# Shaping a minibinder against a DNA repair methyltransferase

The starting design was a 65-residue helical minibinder set against the methylated-DNA--protein-cysteine methyltransferase of Endozoicomonas montiporae. All structures, and all judgments of whether a swap strengthened, weakened or preserved binding, came from computation rather than measurement.

Target sequence: MTLFHKYLNTPVGRFKLVADQEHLLAGYWVQSADDRSSFDLSQLSDEHPILNRAGIEMQEYMQGKRRSFDVPVKPEGTLFQKQVWQKLLEIPYGATVSYSELASSINNPKASRAVGAAVGKNPLLVFIPCHRVIGSSGALTGYAGGLEAKKWLLTLENP

Starting binder: MKSSKNSKAYQFFLENKEEFLEMYREDRGGFKFEFAGFKDANEKLFTEEEWEEILEWFKEYLKSQ

The two are predicted to dock like this:
Amino acid sequence: MTLFHKYLNTPVGRFKLVADQEHLLAGYWVQSADDRSSFDLSQLSDEHPILNRAGIEMQEYMQGKRRSFDVPVKPEGTLFQKQVWQKLLEIPYGATVSYSELASSINNPKASRAVGAAVGKNPLLVFIPCHRVIGSSGALTGYAGGLEAKKWLLTLENP
Amino acid sequence: MKSSKNSKAYQFFLENKEEFLEMYREDRGGFKFEFAGFKDANEKLFTEEEWEEILEWFKEYLKSQ
Repeated sequence: MTLFHKYLNTPVGRFKLVADQEHLLAGYWVQSADDRSSFDLSQLSDEHPILNRAGIEMQEYMQGKRRSFDVPVKPEGTLFQKQVWQKLLEIPYGATVSYSELASSINNPKASRAVGAAVGKNPLLVFIPCHRVIGSSGALTGYAGGLEAKKWLLTLENP
Repeated sequence: MKSSKNSKAYQFFLENKEEFLEMYREDRGGFKFEFAGFKDANEKLFTEEEWEEILEWFKEYLKSQ
């Protein structure tokens, strides 16, 4: 399948979007990402409808004008990862949950460690809102885009 | 200044250090996320300062591996 990419400037760094013909597949900050070689054959495109839509929605979100995303997404992963990511999508703008609460929401309250791992593997930062998961104590603990980005996103959503 | 290695936090570290090593070796970049989930399941056991000490002891353990 041919993949396409587009870059965006955000207040917390350069962000890369990757799409196939019909869905956004990945979104991440370039400077904080490990090698994402599964997307290494993507082509730069200024005319891709999904990438352009995702770019507009991201810009509106970063300006505080959008609270949810309409662009179609297709995160690839294990069944367990997809279950976790689906629950992330259900966390409202401006709200947070703990890793333990997230584990309970998938009917596996003992899976908090594995839930943490799945949260960290989210391929679609911001669009799947893993920044809304924090420790029960309020600790930010980690974010694939870096803690500066996480703090910025949480402050945007709850000033 | 330094935490007692007789502390409950140190004993907990000793009991779990191989699980932390497994997390780290499986995915070094992902360690912090998996540890966050582990910590959250156990958060009532220790203060944030004690959790930081557990991570420092693990960092020292890694150097010896």

The binder's second helix lay across the site, with F33 against the target's G120 and G142–A144 loop, and D40 hydrogen-bonded to target Y99, S100 and S136. Binder E19, E22 and M23 from the first helix joined E34 and F38 from the second around target R113. At the edges, binder D27 paired with target K121, and E48, in the third helix, with target S137.

Each round altered the baseline, meaning the best design up to that point.

## The second helix and its neighbor

Round 1 swapped F to V at position 33, where the ring had rested on target G120, G142, Y143 and A144. The bottom line was poorer predicted binding. The variant had no reliable docking position, perhaps because valine could not fill the ring's space with the helix seated as it was.

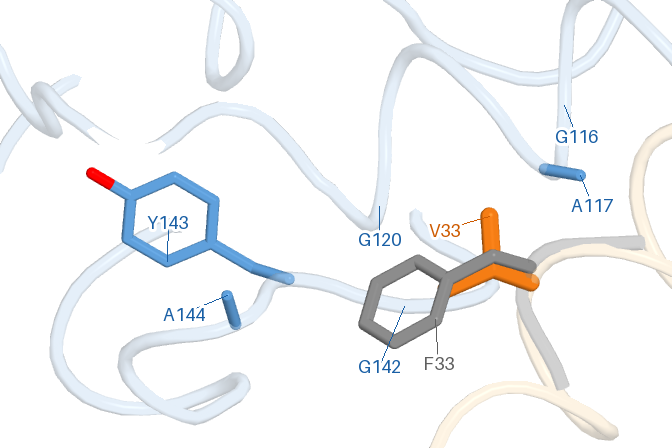
F to V at position 33, overlaid on the earlier pose near target G120 and G142–A144, with the old side chain gray, the new one orange and target residues blue. Throughout, dashed lines are the polar contacts of just the one model drawn; the text follows the consensus of the predictions, so the two can differ.

Round 2 changed E to G at position 22, a first-helix residue salt-bridged to target R113. In terms of predicted binding, the variant was on par with the baseline, which stayed. Glycine made no lasting contact, so this bridge was probably dispensable while binder E19 and E34 also paired with the arginine.

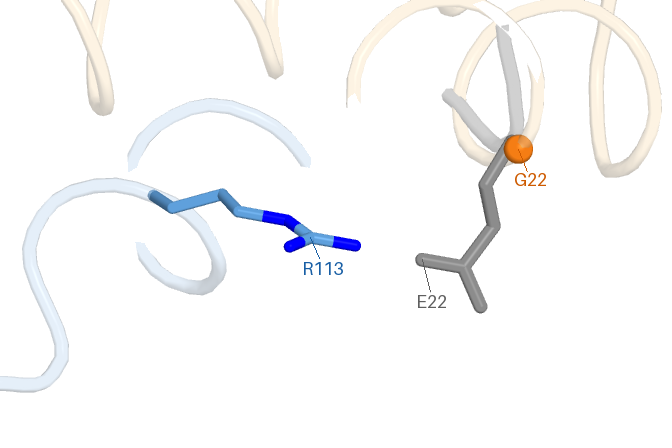
E to G at position 22, beside target R113.

Round 3 tried K to L at position 39, where the second-helix lysine only grazed target A139. The swap was predicted to make the design bind worse. No dependable pose emerged, and so faint an original contact does not explain why.

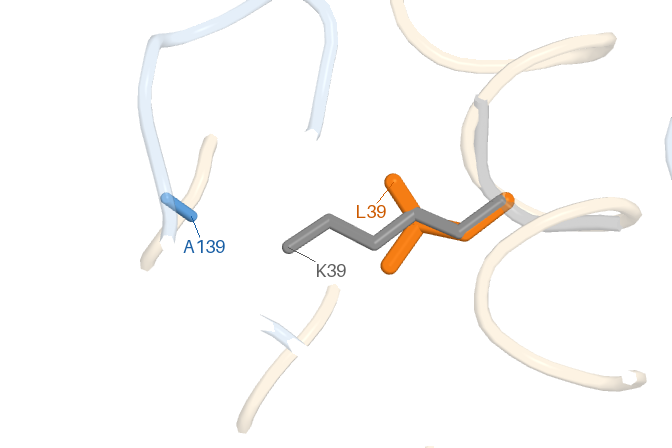
K to L at position 39, beside target A139.

Round 4 returned to the salt bridge with target R113, swapping E to Q at position 22. Estimated affinity was close to that of the baseline, which was retained. Glutamine found no steady partner, although binder E48 now packed on target S137. Again, the charge at position 22 seemed optional.

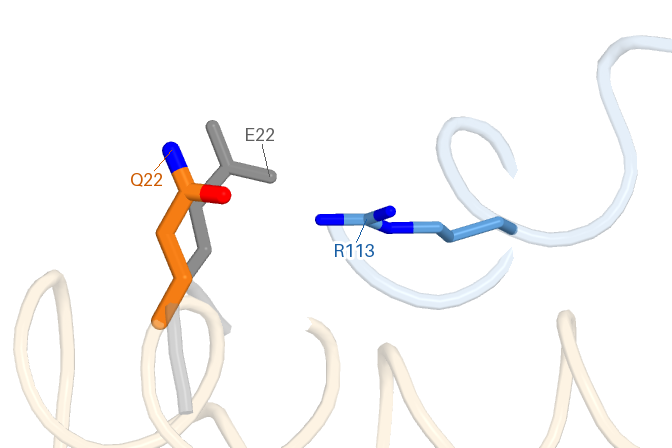
E to Q at position 22, beside target R113.

Round 5 swapped A to R at position 36, whose methyl group sat against target Y99 and T141. The net prediction was weaker binding. The complex could not be placed with confidence, plausibly because a long, charged side chain did not fit so close a contact.

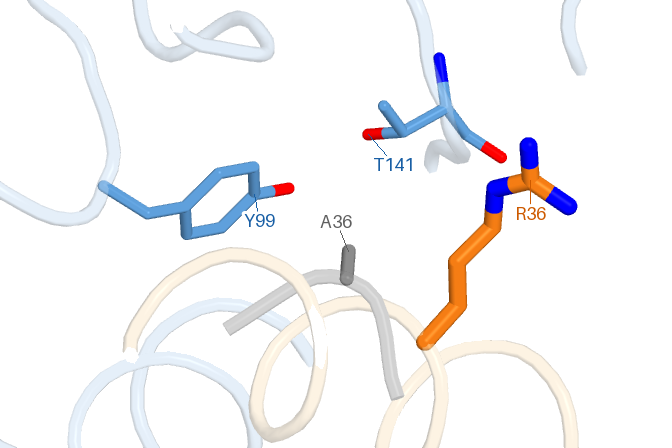
A to R at position 36, with target Y99 and T141.

## Along the face from target R113 to S136

Round 6 changed E to A at position 43, a second-helix residue that brushed target S136. The model rated this binder superior, and it became the baseline. Alanine hardly reached S136 either, but binder D40 gained a hydrogen bond to target S98. Removing a nearby negative charge may have let that aspartate settle better.

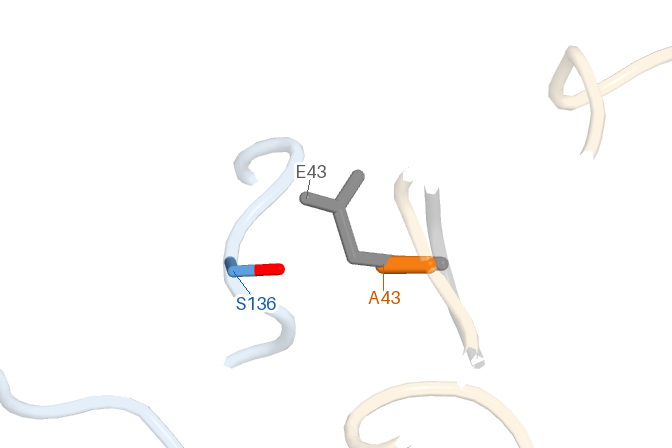
E to A at position 43, beside target S136.

Round 7 combined E to Q at position 34 with G to A at position 37. The glutamate had packed on target R113 and A117 and salt-bridged R113, while the glycine backbone hydrogen-bonded to target S112. The pair was expected to bind far worse. No trustworthy pose remained, and this round could not separate lost charge from added bulk.

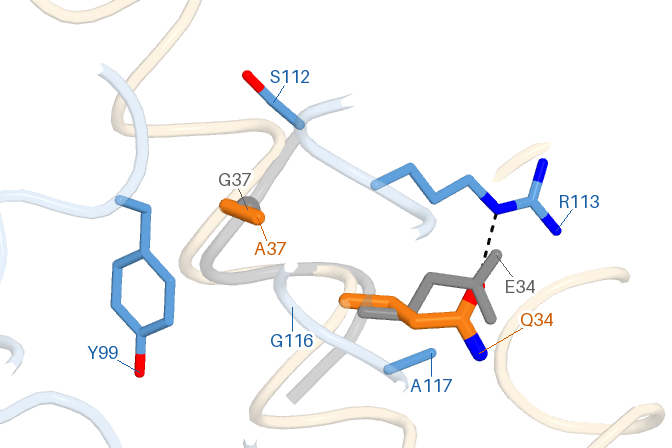
E to Q at position 34 and G to A at position 37, near target S112, R113 and A117.

Round 8 swapped only E to I at position 34, the residue lying on target R113 and A117. Estimated affinity fell far below the baseline's. The variant had no convincing pose, suggesting that hydrophobic packing could not replace the salt bridge.

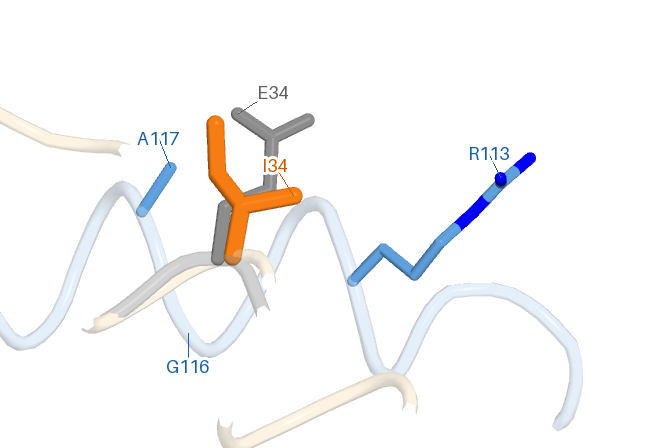
E to I at position 34, with target R113, G116 and A117.

Round 9 paired G to Q at position 37 with F to Q at position 38. The glycine backbone had bonded to target S112, and the ring had packed on target R113. The upshot was much poorer predicted binding. The binder found no settled placement; crowding at 37 or loss of the ring at 38 could each have been responsible.

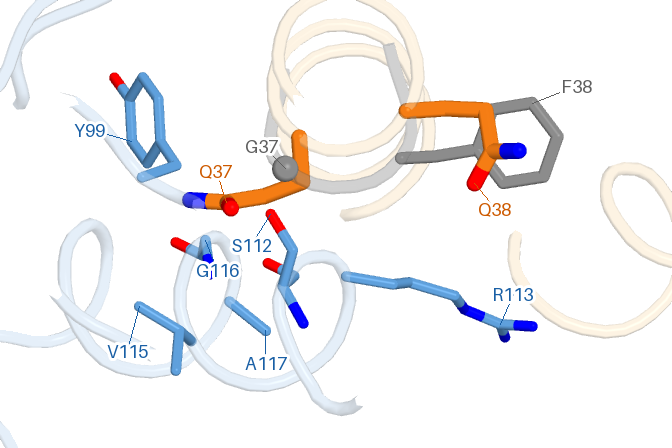
G to Q at position 37 and F to Q at position 38, overlaid on the earlier pose near target S112, R113 and G116.

Round 10 swapped A to V at position 43, where alanine just skimmed target S136. For predicted binding, the variant surpassed the baseline and replaced it. Valine packed properly on S136, presumably closing a small gap without restoring the negative charge.

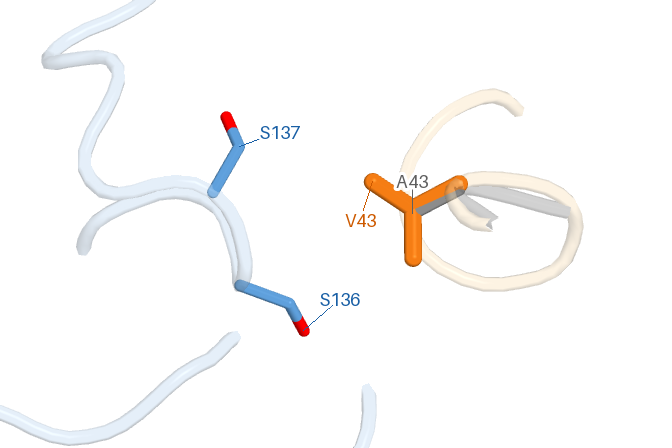
A to V at position 43, with target S136 and S137.

Round 11 made two swaps, M to Q at position 23 and V to L at position 43. The methionine had packed on target R113 and the valine on target S136. Together they were predicted to make the design bind worse. Leucine reached both S136 and S137, but glutamine held no stable contact. Binder F20 came against R113, while E19 lost its packing and salt bridge there and E48 stopped packing on S137. Either swap could have contributed.

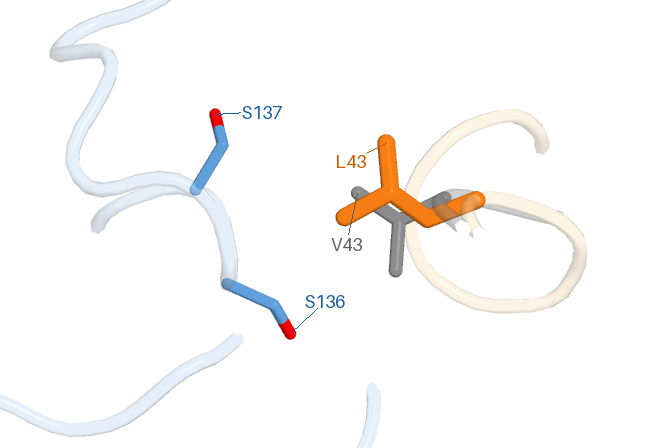
V to L at position 43, with target S136 and S137.

## The second helix against target S112 to G120

Round 12 changed A to E at position 41, which had lightly touched target S100 and S112. The variant's estimated affinity was lower than the baseline's. Glutamate packed on target K110, and the backbone hydrogen bonds from binder G37 to target S112 and from D40 to target S100 disappeared. The longer side chain probably nudged the helix out of its seat.

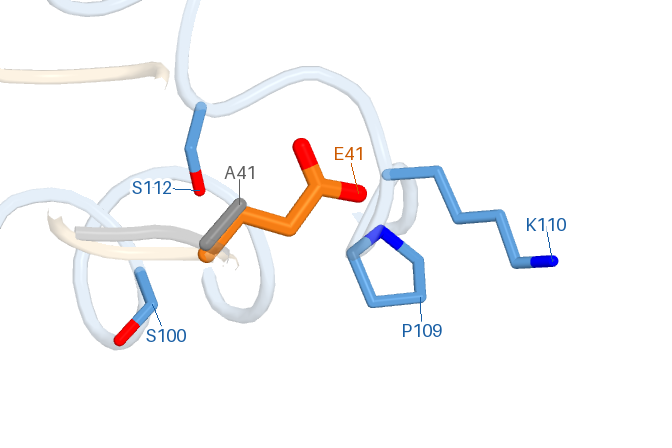
A to E at position 41, near target S100, K110 and S112.

Round 13 repeated E to I at position 34, now with V43 present, again removing the glutamate that met target R113 and A117. The computed verdict was far poorer binding. Once more there was no reliable pose, so valine at 43 apparently could not compensate.

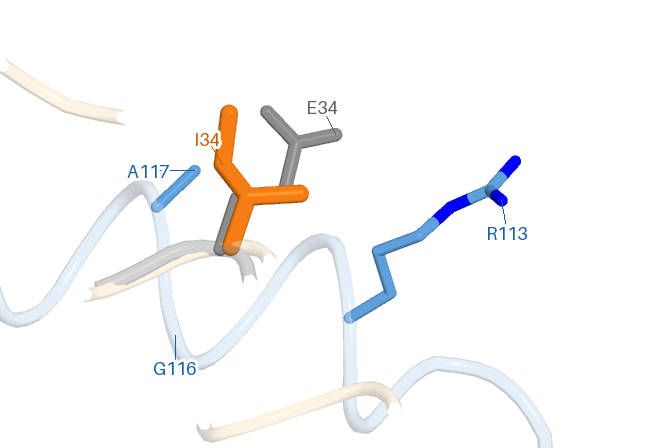
E to I at position 34, near target R113 and A117.

Round 14 combined F to V at position 33 with A to E at position 41. The ring had lain on target G120, G142 and Y143, and the alanine had grazed target S100 and S112. The double variant was predicted to be the superior binder and became the baseline.

V33 kept the ring's partners and added target Y99, G116 and V119. E41 packed on target S112 and hydrogen-bonded to the backbone of S112 and R113. Binder D27 now packed on target K121 but came near the like-charged target D35, to which the binder's G29 backbone bonded. The backbone bonds lost in round 12 were lost here too, as was V43's packing on target S136.

Each swap had scored worse alone, although valine at 33 had been tried only in the starting design. My reading is that the smaller side chain let the helix reseat, bringing E41 within reach of backbone amides that suit a carboxylate. The gain belongs to the pair.

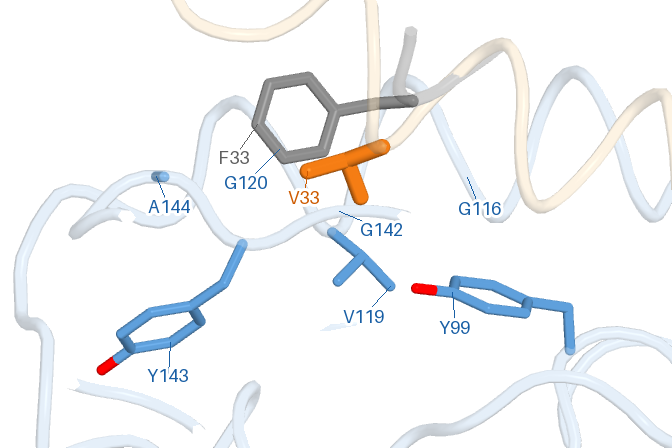
F to V at position 33, among target Y99, G116, V119, G120, G142 and Y143.

## Around target R113

Round 15 swapped F to Y at position 38, the ring packed on target R113. The model had this variant binding worse. Tyrosine still packed on the arginine, so the contacts leave the loss unexplained; the hydroxyl may have been awkward to accommodate.

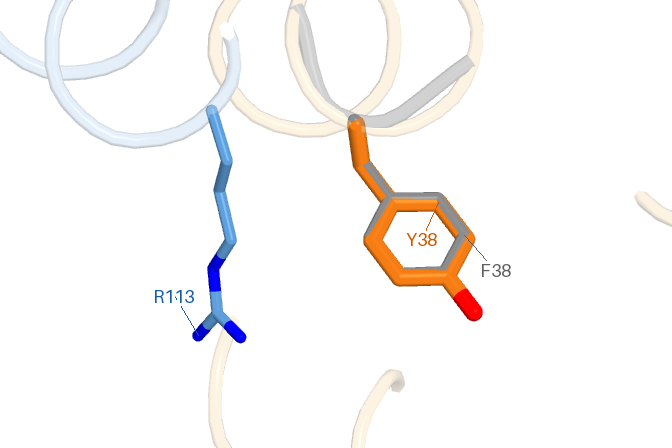
F to Y at position 38, against target R113.

Round 16 tried E to Q at position 34 alone, altering the residue that packed on target A117 and salt-bridged R113. Estimated affinity was far lower than the baseline's. No credible pose survived. Since glutamine nearly matches glutamate in shape, the negative charge was very likely what mattered.

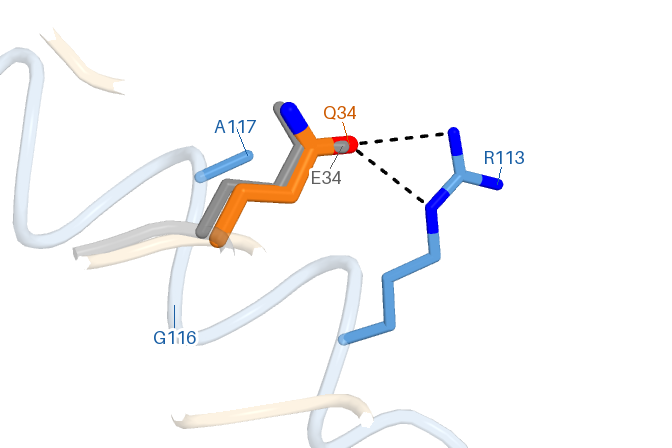
E to Q at position 34, with target R113, G116 and A117.

Round 17 changed M to A at position 23, another side chain resting on target R113. The result was weaker predicted binding. Alanine scarcely reached the arginine, and binder F20 packed there instead, as in round 11. Both rounds suggest that methionine's long nonpolar chain supplied cover that F20 could not replace.

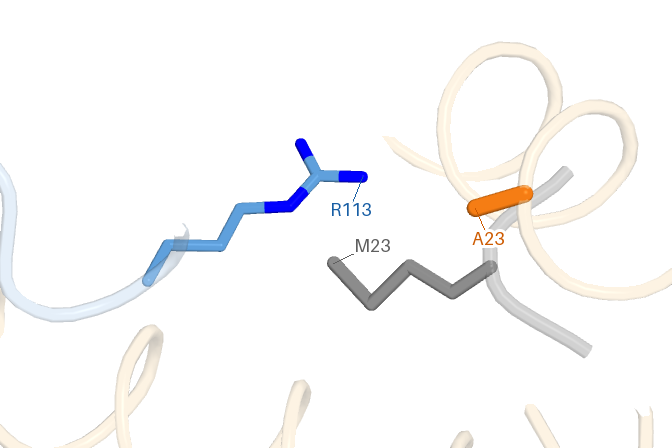
M to A at position 23, beside target R113.

## The two ends of the second helix

Round 18 swapped E to N at position 41, where glutamate packed on target S112 and bonded to the backbone of S112 and R113. Predicted binding was level with the baseline, so E41 stayed. Asparagine hydrogen-bonded to target S112 and the K110 backbone. Binder G37 regained its bond to S112, while G29 lost its bond to target D35. With V33 present, hydrogen bonding here seemed to count for more than charge.

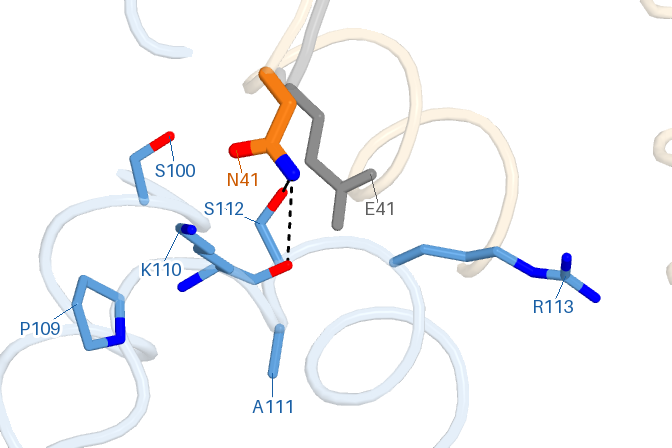
E to N at position 41, near target K110, S112 and R113.

Round 19 swapped K to R at position 32, where lysine made only glancing contact with target T141 and G142. The swap was predicted to make the design bind better, and it was kept. Arginine hydrogen-bonded to the T141 backbone, although binder G29 lost its bond to target D35. The guanidinium group probably offered reach and donor geometry that lysine lacked.

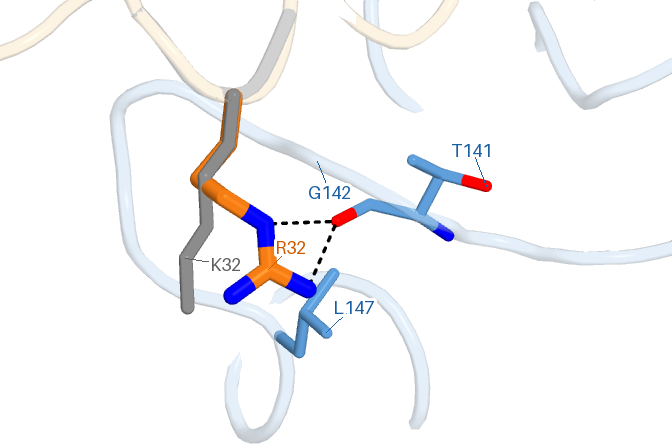
K to R at position 32, with target T141, G142 and L147.

## What this target wants

The best design carried R32, V33, E41 and V43. Its modelled interface was confident, and its predicted binding was far better than that of the start.

Final binder: MKSSKNSKAYQFFLENKEEFLEMYREDRGGFRVEFAGFKDENVKLFTEEEWEEILEWFKEYLKSQ

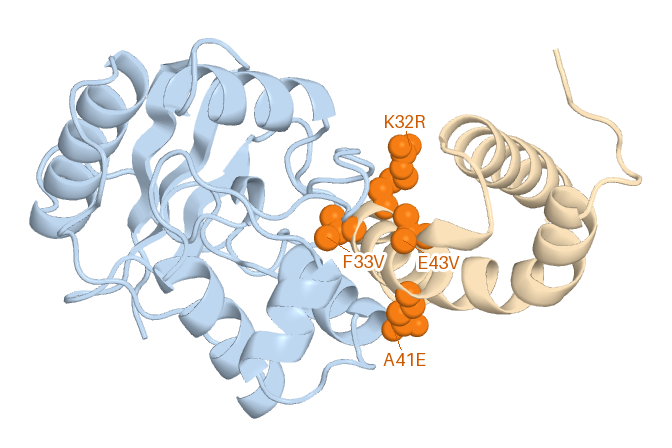
The whole final complex, with the target pale blue, the binder pale orange and side chains that differ from the start as orange spheres.

Above all, the predictions favored surrounding target R113 with a glutamate at binder position 34 and nonpolar packing from M23 and F38. Binder E19 also paired with that arginine and D40 bonded to target Y99, S100 and S136, though neither was swapped. Position 22 tolerated losing its charge.

Along the second helix, the predictions favored arginine at 32 for the target's T141 backbone, a small residue at 36, and a compact nonpolar one at 43. Valine at 33 was favored together with glutamate at 41, after which asparagine served about as well at 41.

They argued most strongly against removing the charge at 34, and also against alanine at 23, arginine at 36, tyrosine at 38 and leucine at 39. Enlarging G37 warrants caution, though it was never tested alone. Positions 33 and 41 are best treated as a pair, since the predictions disfavored either swap by itself.